Scientist: The target is a response regulatory domain-containing protein from Pseudomonas. Its site is a largely hydrophobic patch formed by helices and neighboring loops, with acidic residues alongside.

The target sequence is: MKPRSLDIQRQILVLEDDPRQRELLTEILTEQGLNVVAVASSDDALAHMDTRGSDTKLVIADVNVPGMLDGLAFAQLAAASWPTVPFIIISGYIDQDLAILPRRAAFLPKPWGVDDLCQLVENLLPRR

The starting minibinder, 94 residues long, is: QRRADDPERVFKLRRNGFSIVLDKYYVRDDDDDDDGGVVYSYDIVLRDKNGDVIERVVIDAGADDDEDDVIAAVYAALFRFLIRLLAEMRAEQQ

The two are predicted to dock like this:
Amino acid sequence: MKPRSLDIQRQILVLEDDPRQRELLTEILTEQGLNVVAVASSDDALAHMDTRGSDTKLVIADVNVPGMLDGLAFAQLAAASWPTVPFIIISGYIDQDLAILPRRAAFLPKPWGVDDLCQLVENLLPRR
Amino acid sequence: QRRADDPERVFKLRRNGFSIVLDKYYVRDDDDDDDGGVVYSYDIVLRDKNGDVIERVVIDAGADDDEDDVIAAVYAALFRFLIRLLAEMRAEQQ
């Protein structure tokens, strides 16, 4: 059995301020074999990409999060600096009508299901 | 710098008295060909609580520049300014 912390090469950044949803996302993604770094604010997401952006293979961001930016604005800025990184934007239905997505991005509307999340991850981050 | 029109405010953020302002403007050409073909520019300014400039970046674009490359450079600079601002805010909390 491999320790999860040893596979940092396949890091997923999760930006979600609700601790229950953050824990749920982490559990689902870890069960898929992914190394999850989860943060509760766009400020912490900015800092993570600044130091670990080259190690990040996928970003999952809720739109409504605390910090200097909302999750969509964070994703747009991060995508410009890491154009090969795909993004999953978790949003309420109303937020989707106003959103401008990064080029490698998909929406996951709330309430989301495990199967829909896992399908998006497979589409955006196919296995080796 | 020669500006053809009033700047378009693309982005503005104020936090704890600091600010980041990103403007886009077109460059007016007073001469036939003397400024390397610059057509438009982005001006990004980070200011402290006193209004003093901490850092400023101008990104010039000509007719032959790929717009996607220009936007990527602008967003990279904006990301760096946001990181600088975050560091300044956190230092003041200590």

How do they meet?

Colleague: All the structures and effects here are computed, not measured, so real binding may differ. A binder helix lays Tyr75, Leu78, Phe79, Leu82, Ile83 and Leu86 across a surface that includes the target's Leu46, Met68 and Leu77. A binder strand brings Phe11, Leu13 and Arg15 to the target loop carrying Met68 and Leu69.

Scientist: What happens with glycine in place of Ile83 and methionine in place of Leu85?

Colleague: That mutant is predicted to weaken binding. Ile83 rests against the target's Leu46 and Asp50, while glycine, lacking a side chain, only grazes Leu46. Methionine preserves the contact with target Met68, so the lost isoleucine seems the likelier cause.

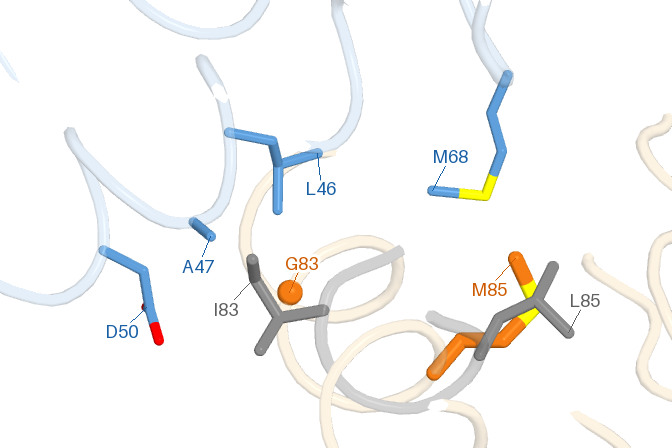
Glycine in place of Ile83 and methionine in place of Leu85 near target Leu46, Asp50 and Met68, with old side chains gray, new ones orange and target residues blue. Only one of the repeated predictions is pictured each time, with dashes for its possible hydrogen bonds; the description keeps to bonds found in a majority of the models.

Scientist: And methionine in place of Leu13, with asparagine in place of Arg90?

Colleague: Binding is predicted to weaken. Methionine meets target Met68 as leucine does, but asparagine gives up Arg90's salt bridge to target Asp44. A new bridge from binder Arg15 to target Asp43 apparently does not compensate for the pair.

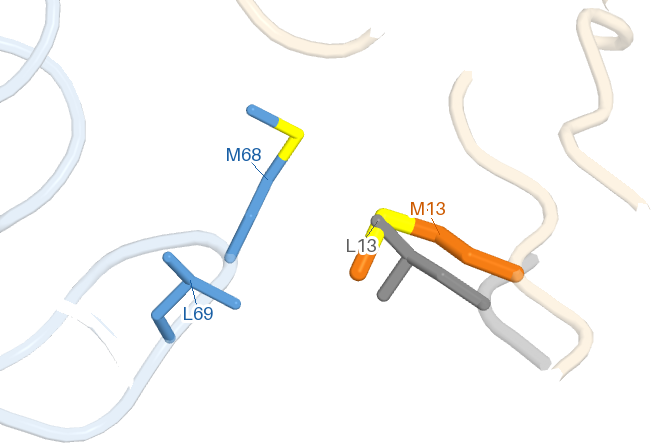
Methionine in place of Leu13, beside target Met68 and Leu69.

Scientist: What about tyrosine in place of Phe18, glutamate in place of Asp68 and arginine in place of Ala76?

Colleague: Together they are predicted to strengthen binding, and this becomes the working design, the base for further substitutions. Alanine hardly reaches target Ser81, whereas the long arginine lies against both Ala80 and Ser81. That added surface plausibly helps, since glutamate loses a salt bridge to target Arg103, and position 18, on the binder's second strand, has no stable contact either way.

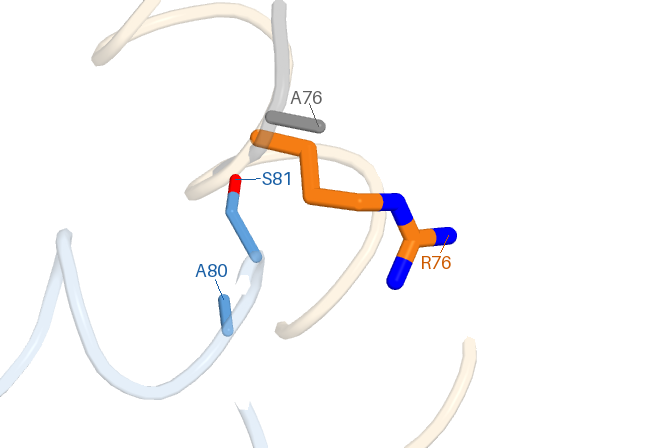
Arginine in place of Ala76, beside target Ala80 and Ser81.

Scientist: How about valine in place of Phe11, tyrosine in place of Leu78 and phenylalanine in place of Leu86?

Colleague: This mutant is predicted to weaken binding greatly. In the working design, Leu78 touches target Leu77, Leu86 touches target Asp43, and Phe11 has no consistent partner. Aromatic rings may crowd the helix face, but the mutant cannot be placed reliably enough to tell.

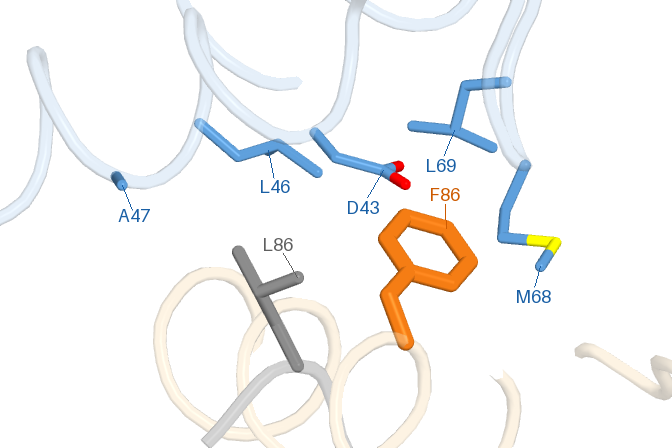
Phenylalanine in place of Leu86, near target Asp43, Leu46 and Met68.

Scientist: And methionine in place of Phe79, with tryptophan in place of Leu82?

Colleague: Much weaker binding is predicted, with no dependable bound arrangement. Phe79 normally nestles among the target's Leu46, Met49, Asp50, Leu77, Ala78 and Trp82, while Leu82 meets target Met68 and Leu69. Flexible methionine may fill that pocket poorly, and tryptophan may be too bulky beside the loop.

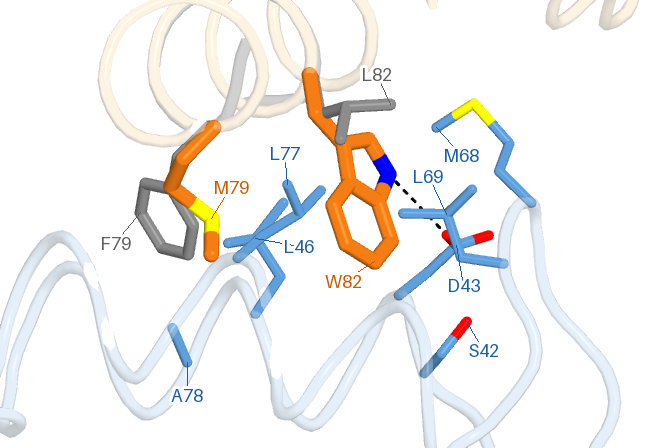
Methionine in place of Phe79 and tryptophan in place of Leu82, near target Leu46, Met68 and Leu77.

Scientist: What of histidine in place of Tyr75, alanine in place of Arg76 and arginine in place of Met89?

Colleague: They are predicted to weaken binding sharply. Histidine retains tyrosine's contacts with target Leu77 and Ala80, but alanine surrenders the packing against Ala80 and Ser81. Binder position 89 trades contact with target Met68 for a salt bridge to Asp43. Lost packing may outweigh the new charge pair.

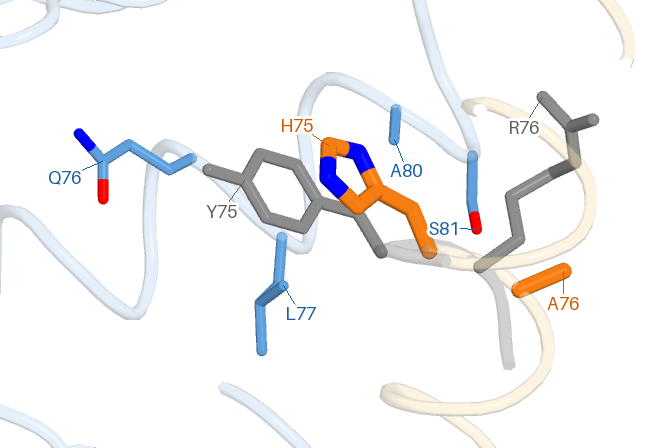
Histidine in place of Tyr75 and alanine in place of Arg76, near target Leu77, Ala80 and Ser81.

Scientist: Suppose we have arginine in place of Phe79 and leucine in place of Ile83?

Colleague: Predicted binding weakens greatly, and the binder's placement becomes uncertain. Arginine would bring a charge into a mostly nonpolar pocket, which is usually costly. Leucine might also fit target Leu46 and Asp50 differently from isoleucine.

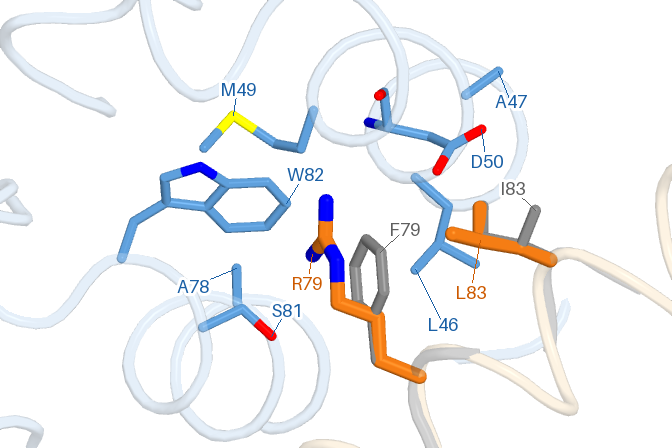
Arginine in place of Phe79 and leucine in place of Ile83, overlaid on the working design's pose near target Leu46, Asp50 and Trp82.

Scientist: And asparagine in place of Arg76, valine in place of Phe79 and tyrosine in place of Leu86?

Colleague: These are predicted to weaken binding severely, leaving no trustworthy view of the contacts. Asparagine may fall short of target Ala80 and Ser81, valine may underfill phenylalanine's pocket, and tyrosine would add bulk by target Asp43.

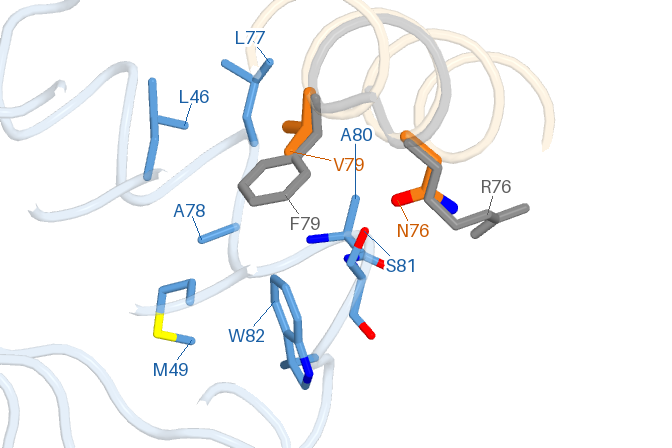
Valine in place of Phe79 and asparagine in place of Arg76, overlaid on the working design's pose near target Leu46, Ser81 and Trp82.

Scientist: What about glutamine in place of Glu68 and serine in place of Arg90?

Colleague: Predicted binding is essentially unchanged, so the working design stays. Glutamine turns a glancing contact with target Arg103 into a hydrogen bond, while serine drops the bridge to target Asp44. Binder Leu82 and Leu86 also pick up target Leu46. Either these changes cancel or the bridge matters little.

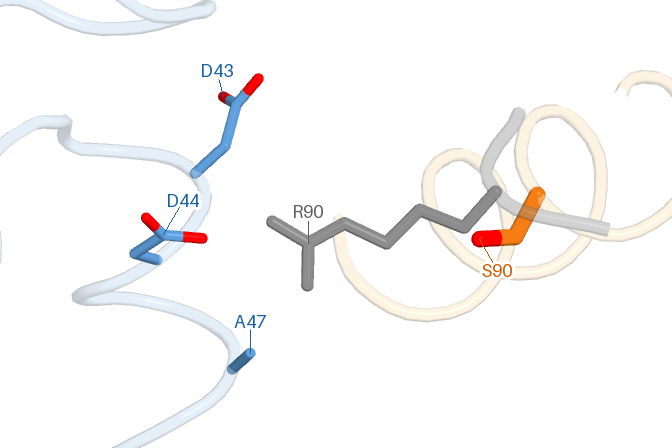
Serine in place of Arg90, near target Asp43, Asp44 and Ala47.

Scientist: How does isoleucine in place of Phe79 fare, with histidine in place of Ile83 and tyrosine in place of Arg90?

Colleague: The prediction is far weaker binding, without a settled position on the target. Losing the ring and making its neighbor more polar probably disrupts packing around target Leu46. Tyrosine also lacks the charge to pair with target Asp44.

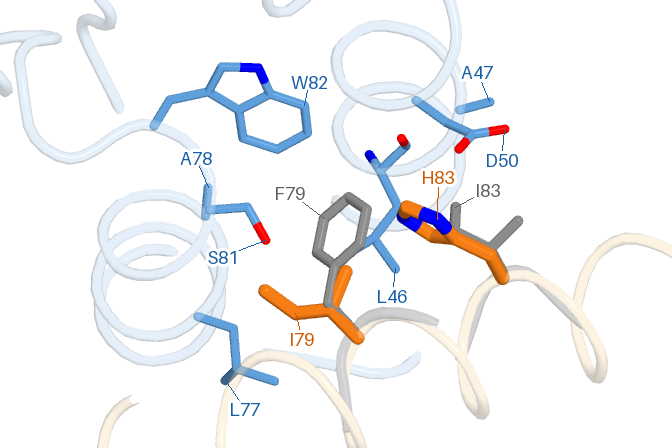
Isoleucine in place of Phe79 and histidine in place of Ile83, overlaid on the working design's pose near target Leu46, Asp50 and Trp82.

Scientist: And alanine in place of Arg15, isoleucine in place of Leu82 and valine in place of Leu86?

Colleague: That combination is predicted to weaken binding greatly. Alanine still touches target Met68, isoleucine shifts from Met68 to Leu46, and valine adds Met68 while keeping Asp43. Binder Phe79 loses target Met49, but these modest rearrangements do not explain so large a drop.

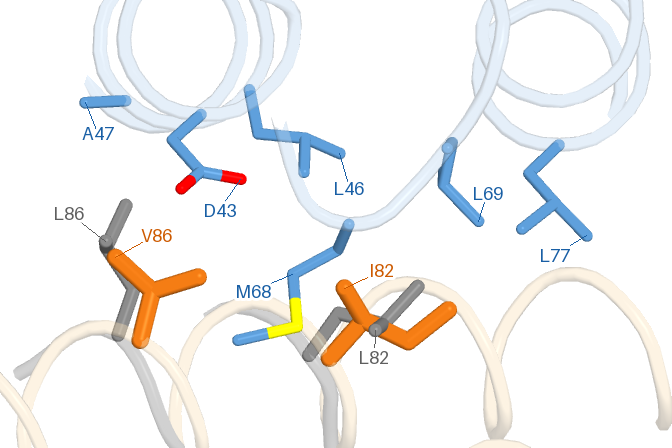
Isoleucine in place of Leu82 and valine in place of Leu86, near target Asp43, Leu46 and Met68.

Scientist: What follows from glutamate in place of Arg15, leucine in place of Phe79 and phenylalanine in place of Leu85?

Colleague: Binding is predicted to weaken sharply. Leucine keeps target Leu46, Leu77 and Trp82 but misses Met49, Asp50 and Ala78, suggesting that hydrophobicity cannot replace the ring's size and shape. Glutamate leaves target Met68, which the new phenylalanine still touches, and binder Ile83 loses target Leu46.

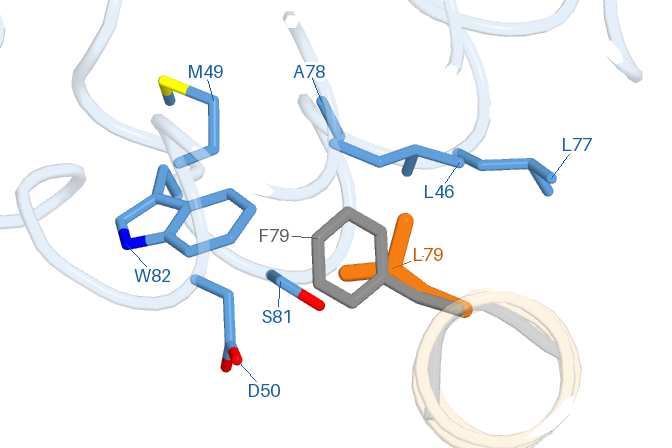
Leucine in place of Phe79, among target Leu46, Met49, Leu77 and Trp82.

Scientist: And isoleucine in place of Tyr75, with glycine in place of Arg76?

Colleague: The pair is predicted to weaken binding greatly. Isoleucine maintains contact with target Leu77 and Ala80, but glycine only brushes Ala80 and loses Ser81. Glycine may also loosen the helix, which would fit binder Phe79 slipping from target Met49.

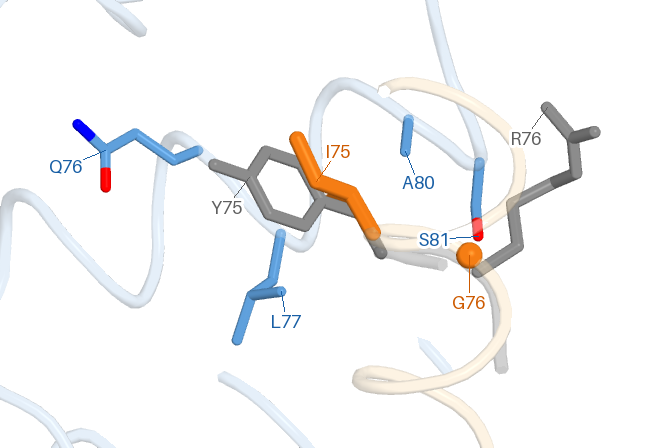
Isoleucine in place of Tyr75 and glycine in place of Arg76, near target Leu77, Ala80 and Ser81.

Scientist: What about isoleucine in place of Leu78, and arginine in place of both Phe79 and Leu86?

Colleague: Far weaker binding is predicted, and no reliable complex emerges. Arginine at 86 could in principle pair with target Asp43, but charging phenylalanine's pocket probably costs more. Isoleucine's effect beside target Leu77 cannot be separated out.

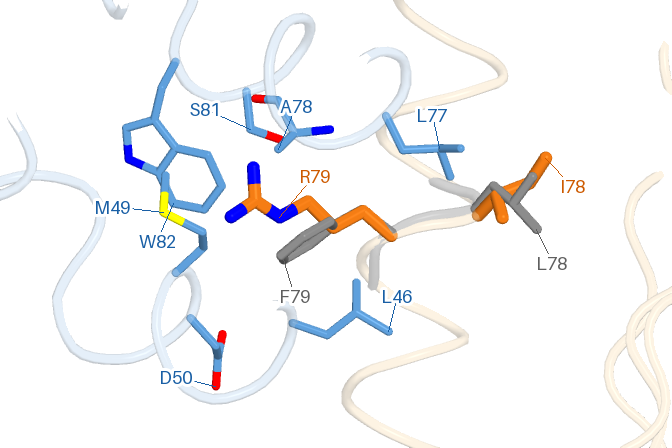
Arginine in place of Phe79 and isoleucine in place of Leu78, overlaid on the working design's pose near target Leu46, Leu77 and Trp82.

Scientist: How about asparagine in place of Leu86 and histidine in place of Arg90?

Colleague: They are predicted to weaken binding. Asparagine replaces packing against target Asp43 with a hydrogen bond to its backbone, histidine forfeits the bridge to Asp44, and binder Phe79 loses target Asp50. The gains, including a bridge from binder Arg15 to target Asp43, may not repay the cost of stripping water from polar groups.

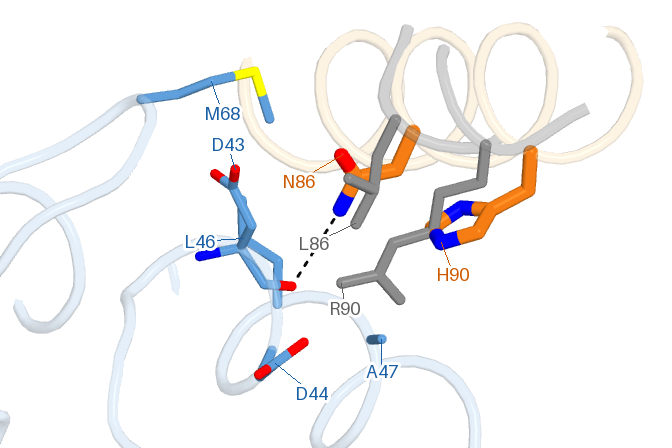
Asparagine in place of Leu86 and histidine in place of Arg90, near target Asp43 and Asp44.

Scientist: And phenylalanine in place of Leu13, with valine in place of Leu82?

Colleague: Predicted binding weakens. Phenylalanine stays against target Met68, while valine keeps Met68 and exchanges Leu69 for Leu46. The fit along the target loop may suffer, though neither substitution is clearly responsible.

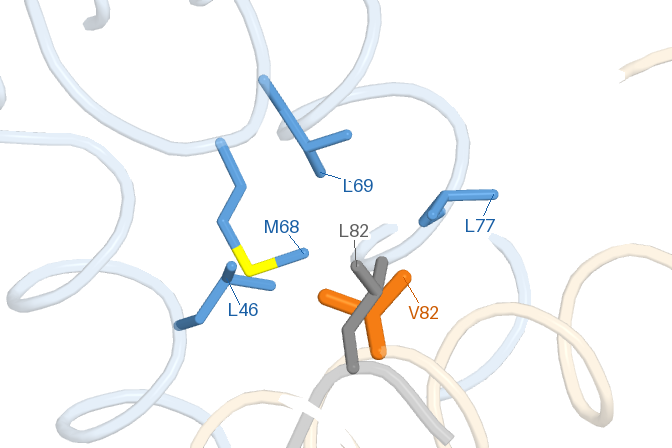
Valine in place of Leu82, near target Leu46, Met68 and Leu69.

Scientist: What of methionine in place of Arg76 and glutamate in place of Leu82?

Colleague: This mutant is predicted to weaken binding severely, and its docking is unresolved. Glutamate would put a charge beside the target's nonpolar Met68 and Leu69, a likely penalty. Methionine may also fail to reproduce arginine's fit at target Ala80 and Ser81.

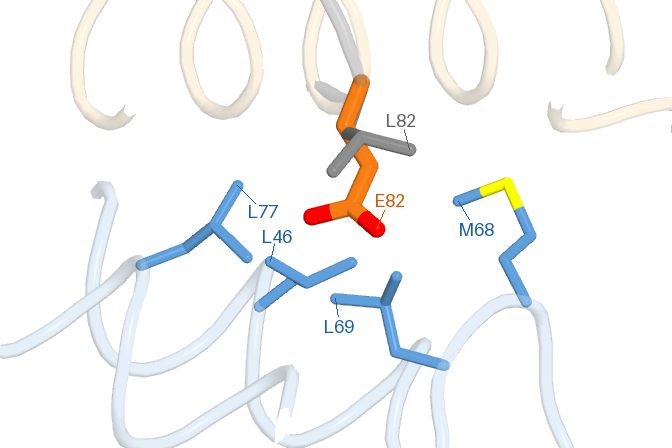
Glutamate in place of Leu82, overlaid on the working design's pose near target Leu46, Met68 and Leu69.

Scientist: And valine in place of Leu13, with serine in place of Leu82?

Colleague: These are predicted to strengthen binding, and both enter the working design. Valine keeps target Met68, while serine leaves Met68 and Leu69 for Leu46. Binder Leu86 gains target Leu46, and Arg15 bridges to target Asp43, although Leu85 and Arg90 lose their partners. Smaller side chains may let the binder settle differently, but neither substitution can be credited alone.

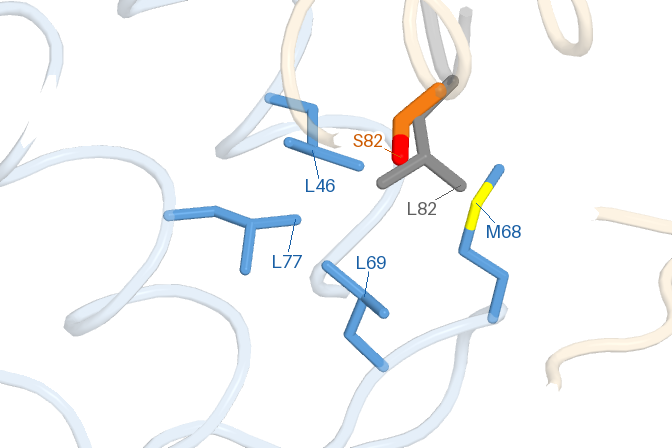
Serine in place of Leu82, near target Leu46, Met68 and Leu69.

Scientist: What about glutamine in place of Leu78, alanine in place of Ser82 and histidine in place of Leu86?

Colleague: Binding is predicted to weaken greatly, with no credible placement. Leu78 covers target Leu77, and Leu86 now meets target Asp43, Leu46 and Met68, so polar replacements plausibly erode the hydrophobic face. Alanine's own effect beside target Leu46 is unknown.

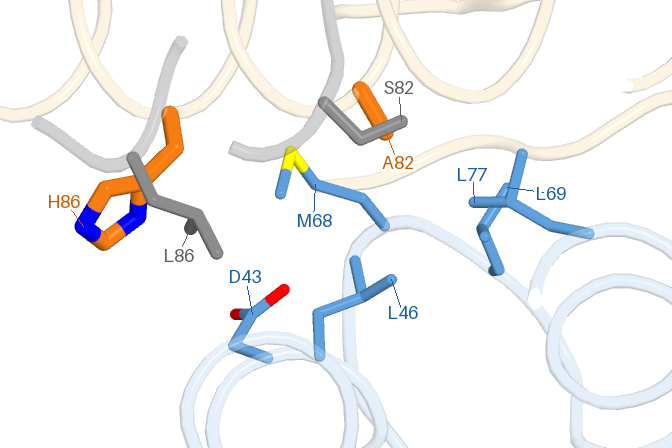
Histidine in place of Leu86 and alanine in place of Ser82, near target Asp43, Leu46 and Met68.

Scientist: Which design comes out best overall?

Colleague: The one carrying Val13, Tyr18, Glu68, Arg76 and Ser82. It has a confidently modelled interface and is predicted to bind more strongly than the start.

Its sequence is: QRRADDPERVFKVRRNGYSIVLDKYYVRDDDDDDDGGVVYSYDIVLRDKNGDVIERVVIDAGADDDEEDVIAAVYRALFRFSIRLLAEMRAEQQ

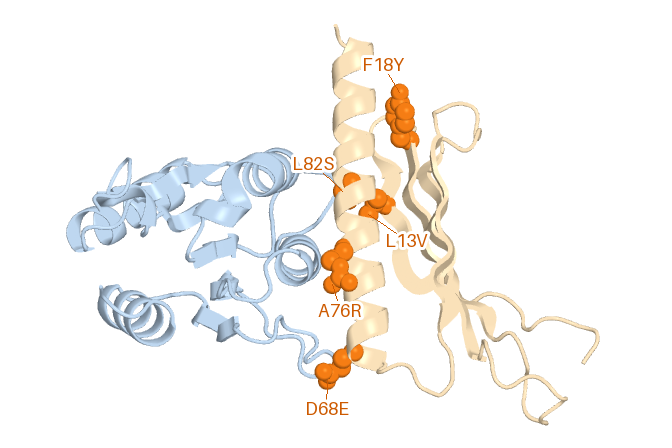
The whole final complex, with the target pale blue, the binder pale orange and side chains that differ from the start as orange spheres.

Scientist: So what does this target want from a binder?

Colleague: The predictions favor a helix with phenylalanine at 79, filling the pocket around target Leu46, Met49 and Trp82, flanked by hydrophobic Tyr75, Leu78, Ile83 and Leu86. They favor arginine at 76 against target Ala80 and Ser81, and small serine at 82 paired with valine at 13. On the strand, Phe11, Val13 and Arg15 cover the target loop, with Arg15 also bridging to target Asp43. The bridges to target Asp44 and Arg103 appear dispensable.

They disfavor replacing Phe79, putting glycine in the helix face, adding charge or bulk at 82, and using aromatic or polar residues at 78 and 86. Because every mutant combines substitutions, each preference for a single position remains an inference.